How does a nanobody grip a stretch of β-strands where greasy side chains lie among polar groups and exposed backbone? Covering hydrophobic surface generally pays, but each polar group cut off from water needs a new partner. That was the problem at this site on ADP-ribose pyrophosphatase from Cytophagales.

Target sequence: MEKQVEVTVSAIIFNSKHEVLLCQSSKWNNQWVIPGGHVEYSEKLEDALKREVLEETGLNVRDISIASLQESIDSDSFHQPRHMLFIDYFCNTDEVDVQLNDEADRFEWVD

Starting nanobody: EVQLVESGGGLVQAGGSLRLSCVASGILNVAVIMAWYRQPPGNERDWVATIIVVDEFPADSVKGRFTVSRDNAKNTLYLQMNSLEPEDTATYYCWDFRHDIWGQGTLVTVSS

Co-folded model of the target and the binder:
Amino acid sequence: MEKQVEVTVSAIIFNSKHEVLLCQSSKWNNQWVIPGGHVEYSEKLEDALKREVLEETGLNVRDISIASLQESIDSDSFHQPRHMLFIDYFCNTDEVDVQLNDEADRFEWVD
Amino acid sequence: EVQLVESGGGLVQAGGSLRLSCVASGILNVAVIMAWYRQPPGNERDWVATIIVVDEFPADSVKGRFTVSRDNAKNTLYLQMNSLEPEDTATYYCWDFRHDIWGQGTLVTVSS
Repeated sequence: MEKQVEVTVSAIIFNSKHEVLLCQSSKWNNQWVIPGGHVEYSEKLEDALKREVLEETGLNVRDISIASLQESIDSDSFHQPRHMLFIDYFCNTDEVDVQLNDEADRFEWVD
Repeated sequence: EVQLVESGGGLVQAGGSLRLSCVASGILNVAVIMAWYRQPPGNERDWVATIIVVDEFPADSVKGRFTVSRDNAKNTLYLQMNSLEPEDTATYYCWDFRHDIWGQGTLVTVSS
């Protein structure tokens, strides 16, 4: 497998009440996380963000601005090392109905 | 590379207060999303609160009693726990979303 730098985008989504969307993964310890995923080849960062959020939550977002960029270069304890770029964005939604796909089990709008 | 170390736990009487610290090292940029979780004896780990930048988002069970803050100069996350109840007895862990890294935990015991 070719070595590559993996880029992910994640969304800090606020609704009109200024609550933030958290989603709970049933993986390890049912952690509360924000929606996101990998940027695909030839995909703009903001388009990846909109796509991942729509896929995972059914929400359309706007007012996208960068919150954070972090890098992780680590030896994977499994069987391959990873070089990751993590980009978090602030964004807003005017929609109220969340429809989760299989990435998360529960969601909450948290004040 | 990235490490989280909690401290400040101990024995406290019901109604009392404690302040927990979580010192982070090895983070290249200021961590945007961090959280506190707790594991009561013999139970599963429960979410306590998340901080996003400077905004805190506590779980309903601790809202109004616990507050989360950070000191970026010291790379330290704090959990201020007030009006403690025996049901708050647990090992408290800090968690960094970006690296999916946990600290070792610090035990809080609230006696009646």

All structures here were computed models, and all binding outcomes were predictions drawn from them. Numbering runs sequentially along each chain, without an antibody scheme.

At the start, the binder's CDR1 hydrogen-bonded to target Leu69 and Gln70. Binder Trp47, Ile52 and Phe57 covered a hydrophobic surface including target Ile12, Val20, Leu22 and Val110. In CDR3, Trp95 and Phe97 lay along target Gln31, Val33 and Ile34, while Arg98 formed a salt bridge with target Asp88.

Round 1 evaluated Phe97Leu/Arg98Phe, which was predicted to bind more strongly than the start and became the current lead. The smaller Leu97 kept target Val33 but let go of Ile34. Phe98 gave up the salt bridge and target Gln70, resting against Ser10, Phe86 and Asp88. Binder Ile33 also reached target Ile12, and the hydrogen bond to target Gln31 passed from binder Trp95 to Asp100. Either mutation could have supplied the gain.

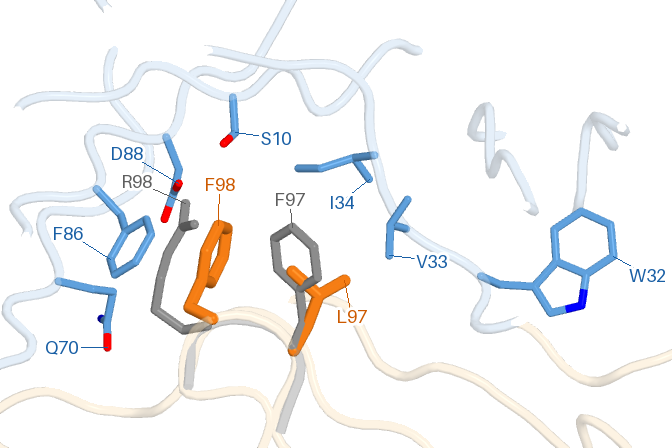
Phe97Leu/Arg98Phe, with old side chains gray, new ones orange and target residues, including Ser10, Val33, Phe86 and Asp88, blue. In every panel, a dashed line is a polar contact in that particular model; the text follows the consensus of the predictions, so the two can differ.

With Trp95Tyr in round 2, predicted binding weakened. Tyrosine lay against target Gln31 as tryptophan had and added a hydrogen bond to it, but binder Asp100 lost its own. Trading one bond for another may not have compensated for the smaller ring.

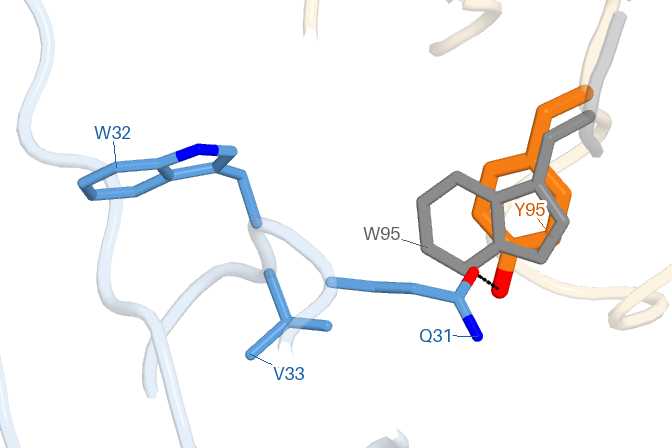
Trp95Tyr beside target Gln31, Trp32 and Val33.

In round 3, Thr50Val/Trp95His sharply lowered predicted affinity. Thr50 had only grazed target Leu22, while Trp95 had leaned on target Gln31. The variant could not be placed reliably, so its contacts were unknown. Losing the broad indole was a plausible cause, though Val50 could have contributed.

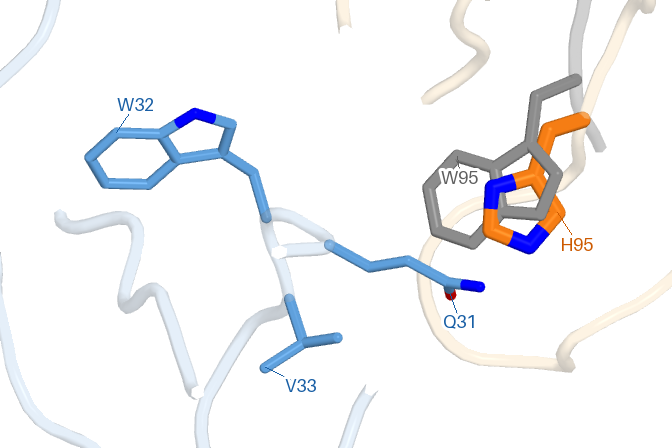
Trp95His with target Gln31, Trp32 and Val33.

Round 4's Leu28Tyr/Phe57His variant bound far worse in the model. Leu28 had brushed target Glu71, and Tyr28 found no stable partner. His57 kept phenylalanine's contacts with target Val20, Val110 and Asp111 and added a hydrogen bond to the Asp111 backbone, while binder Asp100 lost its bond to target Gln31. A polar imidazole may have suited the valines poorly, but its effect was not isolated.

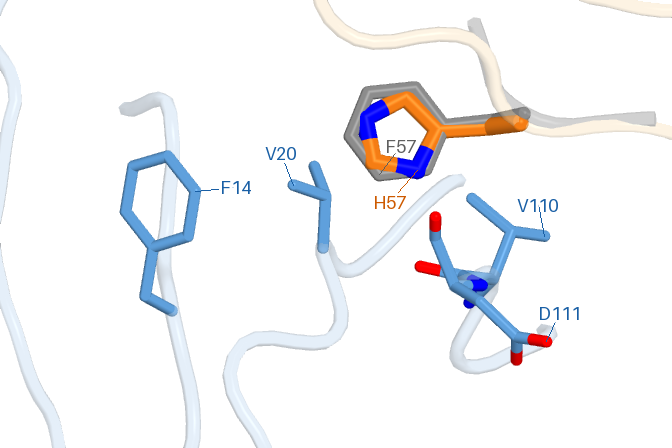
Phe57His among target Phe14, Val20, Val110 and Asp111.

Round 5 tested Phe57Ser/Pro58Tyr, which was expected to bind much more weakly than the current lead. No trustworthy pose emerged. Serine probably could not cover target Val20 and Val110 as the phenyl ring had. Pro58 had only skimmed target Val110 and Asp111, but proline restricts the backbone and may have helped position its neighbor.

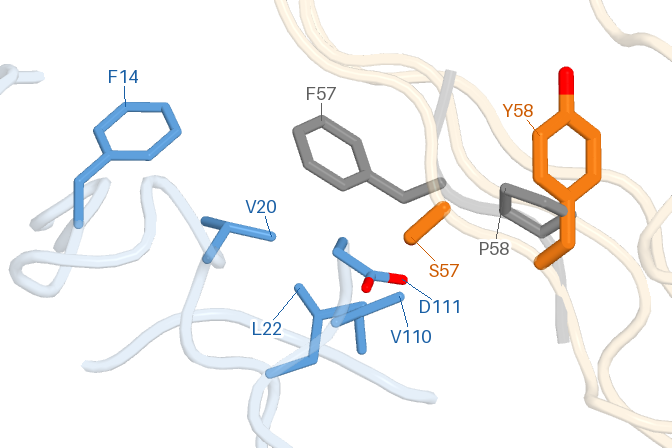
Phe57Ser/Pro58Tyr laid onto the earlier design's pose, near target Val20, Val110 and Asp111.

With Ile33Ser/Ile52Leu/Phe98Lys in round 6, predicted binding improved, and all three mutations entered the current lead. Lys98 stayed against target Phe86, hydrogen-bonded to Ser10 and restored a salt bridge to Asp88, a sensible match for a hydrocarbon chain ending in a positive charge. Leu52 retained target Ile12 and Val20 and added Ile34, whereas Ser33 gave up Ile12 and Ile34 and merely grazed Asp88.

Elsewhere, binder Phe57 gained target Phe14, binder His99 hydrogen-bonded to target Ser72, and binder Val32 left target Ser68. With so much changing, the credit belonged to the combination.

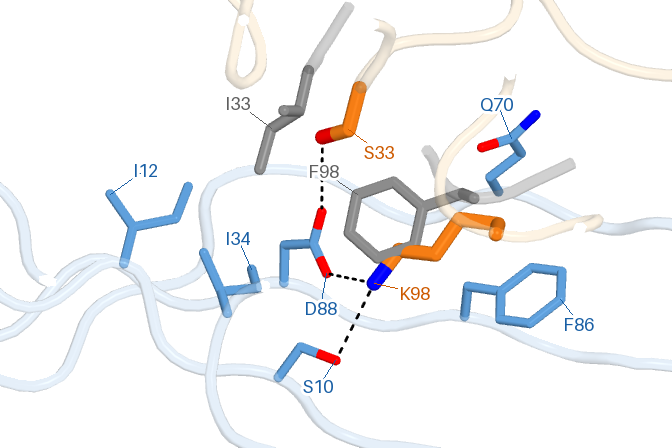
Phe98Lys and Ile33Ser with target Ser10, Ile12, Ile34, Phe86 and Asp88.

In round 7, Val53Phe cut computed affinity steeply. Valine had sat lightly against target Ile12, Ala67 and Ser68, and the variant had no dependable pose. Light contact need not mean spare room, and the rigid ring may simply have been too large.

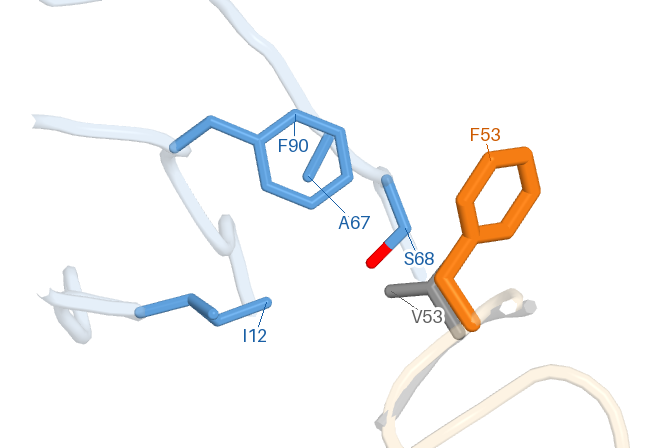
Val53Phe superimposed on the earlier design's pose, near target Ile12, Ala67, Ser68 and Phe90.

For Ser33Ile in round 8, the modeled interface bound better, so the current lead regained its original isoleucine. Serine had grazed target Asp88, and isoleucine grazed both Asp88 and Ile34, too small a difference to explain much. Better space filling or isoleucine's preference for extended backbone might have helped. The result suggested that round 6 had succeeded despite its serine.

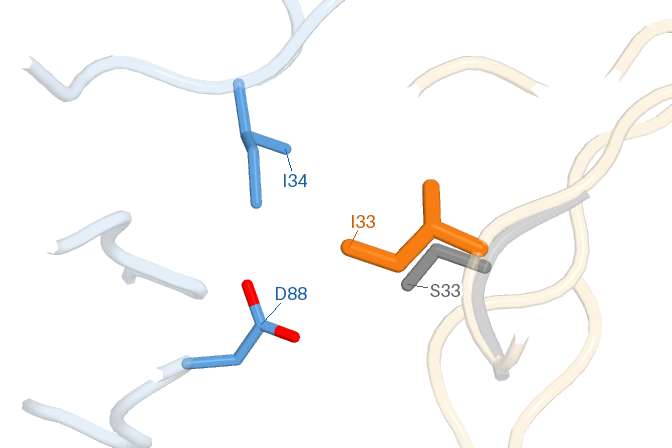
Ser33Ile next to target Ile34 and Asp88.

Round 9 evaluated Trp95Tyr/His99Val, predicted to bind far more weakly than the current lead. Its placement was uncertain. Trp95 had rested on target Gln31, and His99 had given target Ser72 a hydrogen bond that a valine side chain cannot make. Tyr95 had already been unfavorable alone, so both mutations may have cost something.

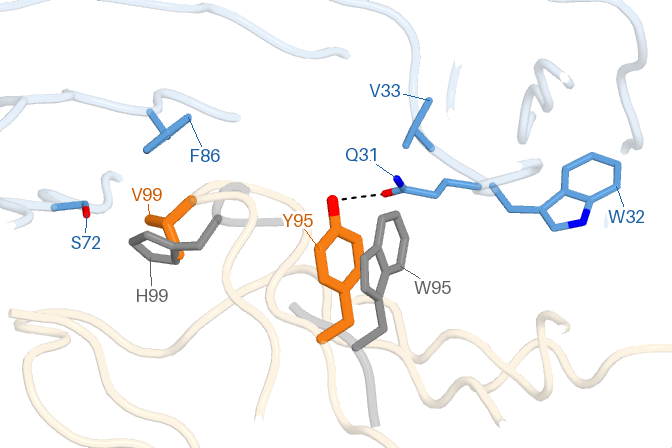
Trp95Tyr/His99Val with target Gln31, Val33, Ser72 and Phe86.

With Phe57Trp in round 10, predicted binding weakened greatly. The larger ring kept target Val110 but exchanged Phe14, Val20 and Asp111 for Leu22, Trp32 and Glu108. Binder Trp47 lost target Leu22 and Val110, and binder Leu52 lost target Ile12. The indole apparently intruded on its neighbors' packing, so being aromatic was not enough here.

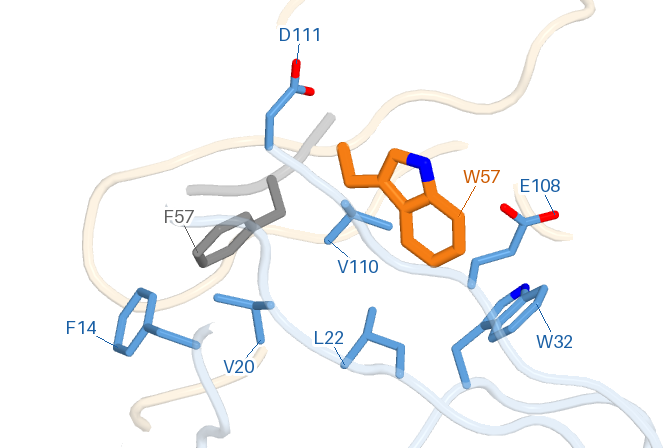
Phe57Trp among target Phe14, Val20, Leu22, Trp32, Glu108 and Val110.

In round 11, Lys98Leu lowered predicted affinity. Leucine kept target Phe86 and touched Gln70, but forfeited the Ser10 hydrogen bond and the Asp88 salt bridge. Binder His99 also lost its bond to target Ser72. This single mutation gave the cleanest evidence that lysine's charged tip offered something beyond aliphatic packing.

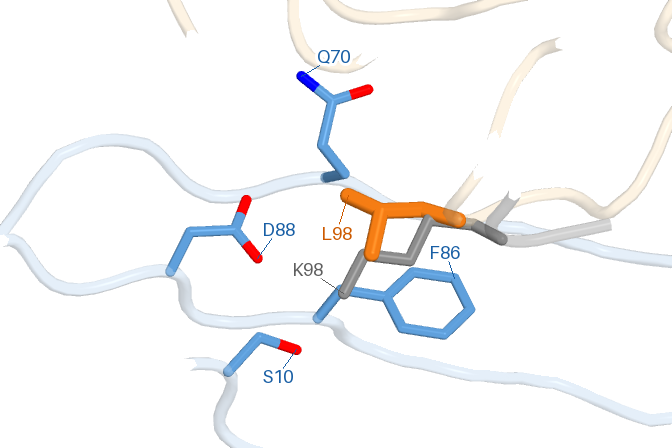
Lys98Leu beside target Ser10, Gln70, Phe86 and Asp88.

Round 12's Leu97Ile/Asp100Ser variant was computed to bind far worse, and its pose was unresolved. Leu97 had packed against target Val33, while Asp100 by then only brushed target Gln31. Branching closer to the backbone at 97, or losing the aspartate, might have reshaped CDR3.

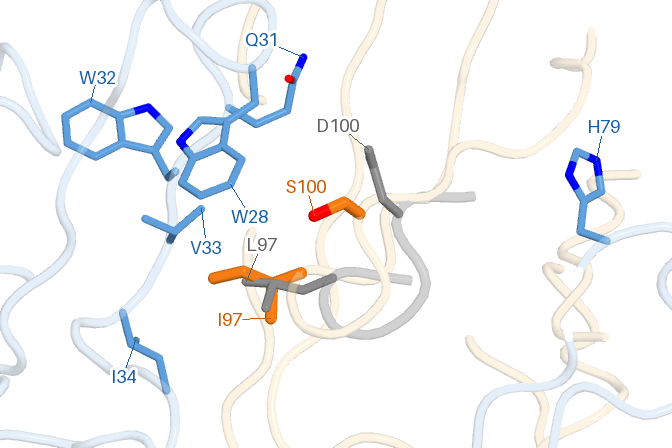
Leu97Ile/Asp100Ser near target Trp28, Gln31, Val33 and Ile34.

Round 13 tested Leu28Thr/Phe57Val/Leu97Arg, which was predicted to bind much more weakly. The replaced residues had covered target Ile73, the Phe14/Val20/Val110 patch and Val33, respectively. No reliable complex was obtained, and the likely loss of hydrophobic contact could not be assigned to one position.

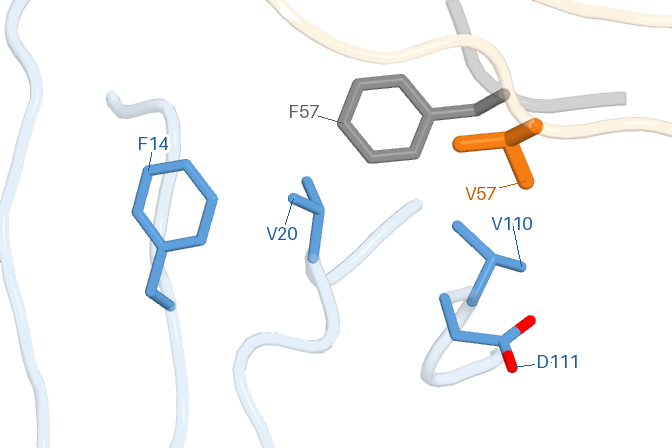
Phe57Val with target Phe14, Val20, Val110 and Asp111.

With Ile33Leu/Phe57Gln/Lys98Arg in round 14, modeled binding fell sharply. Arg98 reproduced lysine's contacts with target Ser10, Phe86 and Asp88, and Leu33 remained marginal, near target Trp32 and Ile34. Gln57 held target Val110 and Asp111 but lost Phe14 and Val20. Binder Leu52 came off target Ile12 and Ile34, while binder Val32 met target Asp88. The losses pointed toward the hydrophobic patch without isolating a cause.

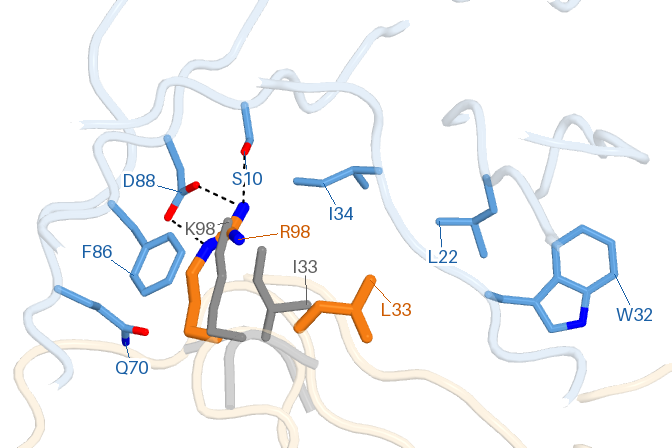
Lys98Arg and Ile33Leu with target Ser10, Trp32, Ile34, Phe86 and Asp88.

In round 15, His99Arg/Asp100Lys greatly reduced expected affinity and left the binding geometry uncertain. It replaced the histidine bonded to target Ser72 and the aspartate beside target Gln31. It also lined up positive charges at binder positions 98 to 100, which may have destabilized the loop.

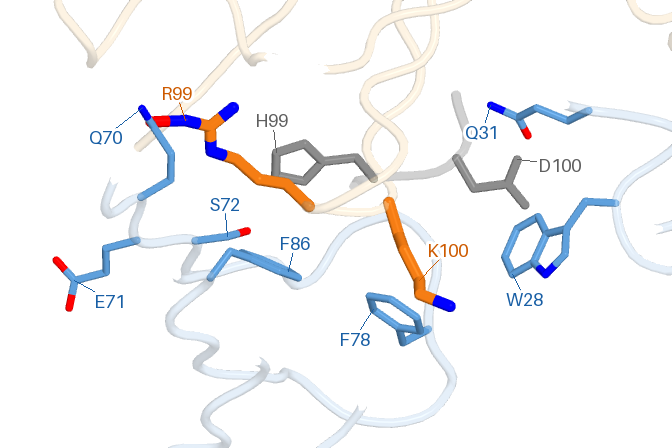
His99Arg/Asp100Lys near target Gln31, Glu71, Ser72 and Phe86.

For Phe57Leu/Trp95Thr/Leu97Met in round 16, the predicted interface was far worse, with no credible pose to inspect. Aromatic rings had been removed from both the target's Val20/Val110 patch and its Gln31, and the partner of target Val33 had become more flexible. Any of these could have mattered.

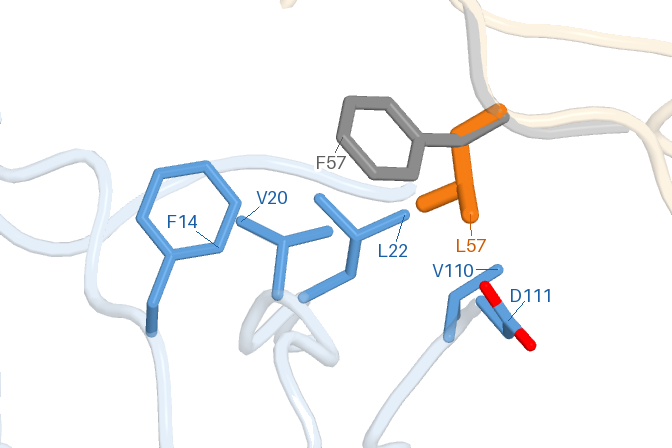
Phe57Leu laid onto the earlier design's pose, among target Phe14, Val20, Val110 and Asp111.

Round 17 evaluated Leu97Trp, computed to bind far more weakly than the current lead. Tryptophan kept target Val33 and added Ser10, Trp28 and Ile34. However, binder Leu52 lost target Ile34, and binder Phe57 lost target Phe14. The bulky ring seemed to gain local contact at the expense of the wider fit.

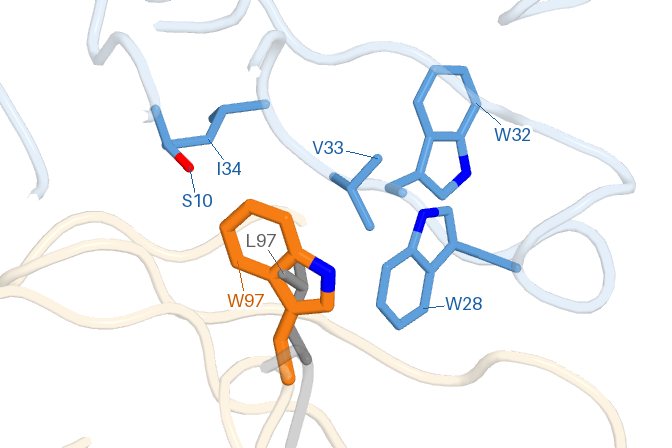
Leu97Trp among target Ser10, Trp28, Val33 and Ile34.

With Pro58Ile/Leu97Val in round 18, predicted binding dropped steeply. The variant could not be positioned with confidence. Valine may have been too short to meet target Val33 as leucine had, and removing the proline near target Val110 and Asp111 may have loosened CDR2.

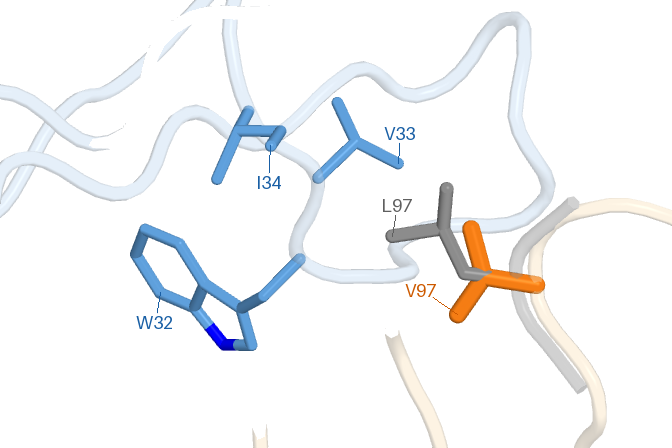
Leu97Val superimposed on the earlier design's pose, beside target Trp32, Val33 and Ile34.

In round 19, Leu97Arg/Lys98Pro lowered predicted affinity by a wide margin, again without a dependable pose. Arginine put a charge where leucine had met target Val33. Proline removed the amine serving target Ser10 and Asp88 and constrained the backbone, so both were plausible liabilities.

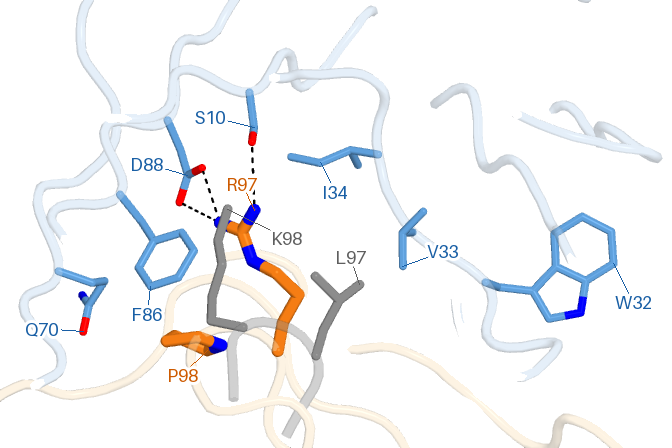
Leu97Arg/Lys98Pro with target Ser10, Val33, Phe86 and Asp88.

The best design overall was the lead from round 8, carrying Ile52Leu/Phe97Leu/Arg98Lys relative to the start. It was predicted to bind far better than the starting nanobody, with a confidently modeled interface.

Final sequence: EVQLVESGGGLVQAGGSLRLSCVASGILNVAVIMAWYRQPPGNERDWVATILVVDEFPADSVKGRFTVSRDNAKNTLYLQMNSLEPEDTATYYCWDLKHDIWGQGTLVTVSS

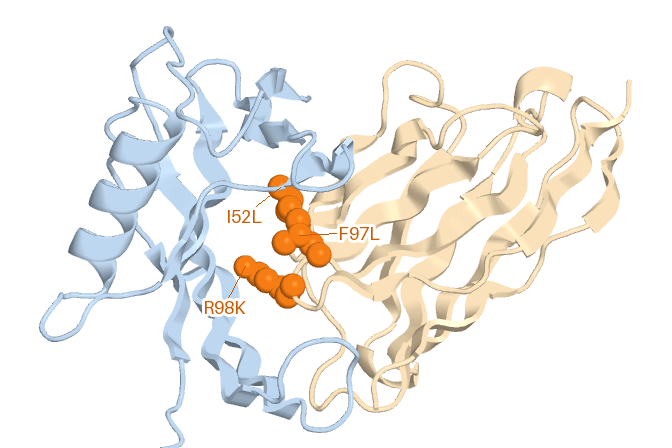
The whole final complex, with the target pale blue, the binder pale orange and side chains that differ from the start as orange spheres.

Taken together, the predictions favored closely sized hydrophobic side chains on the binder: Phe57 against target Phe14, Val20 and Val110, Leu52 against target Ile12, Val20 and Ile34, and Leu97 against target Val33, although neither leucine was introduced alone. They preferred isoleucine to serine at binder position 33 and tryptophan to tyrosine at 95, beside target Gln31. At the polar part of the site, they favored Lys98 reaching target Ser10 and Asp88, with His99 bonded to target Ser72. Binder Asn29, Val30, Tyr37, Trp47 and Trp102 also supported the modeled interface but were never varied.

The predictions disfavored extra bulk, whether phenylalanine at 53 or tryptophan at 57 or 97. Every variant that replaced Phe57 fared far worse in the models, as did combinations that removed Pro58 or put positive charge at 97, 99 or 100. For this target, they favored preserving the fit across the hydrophobic surface and placing a charge where it had specific partners.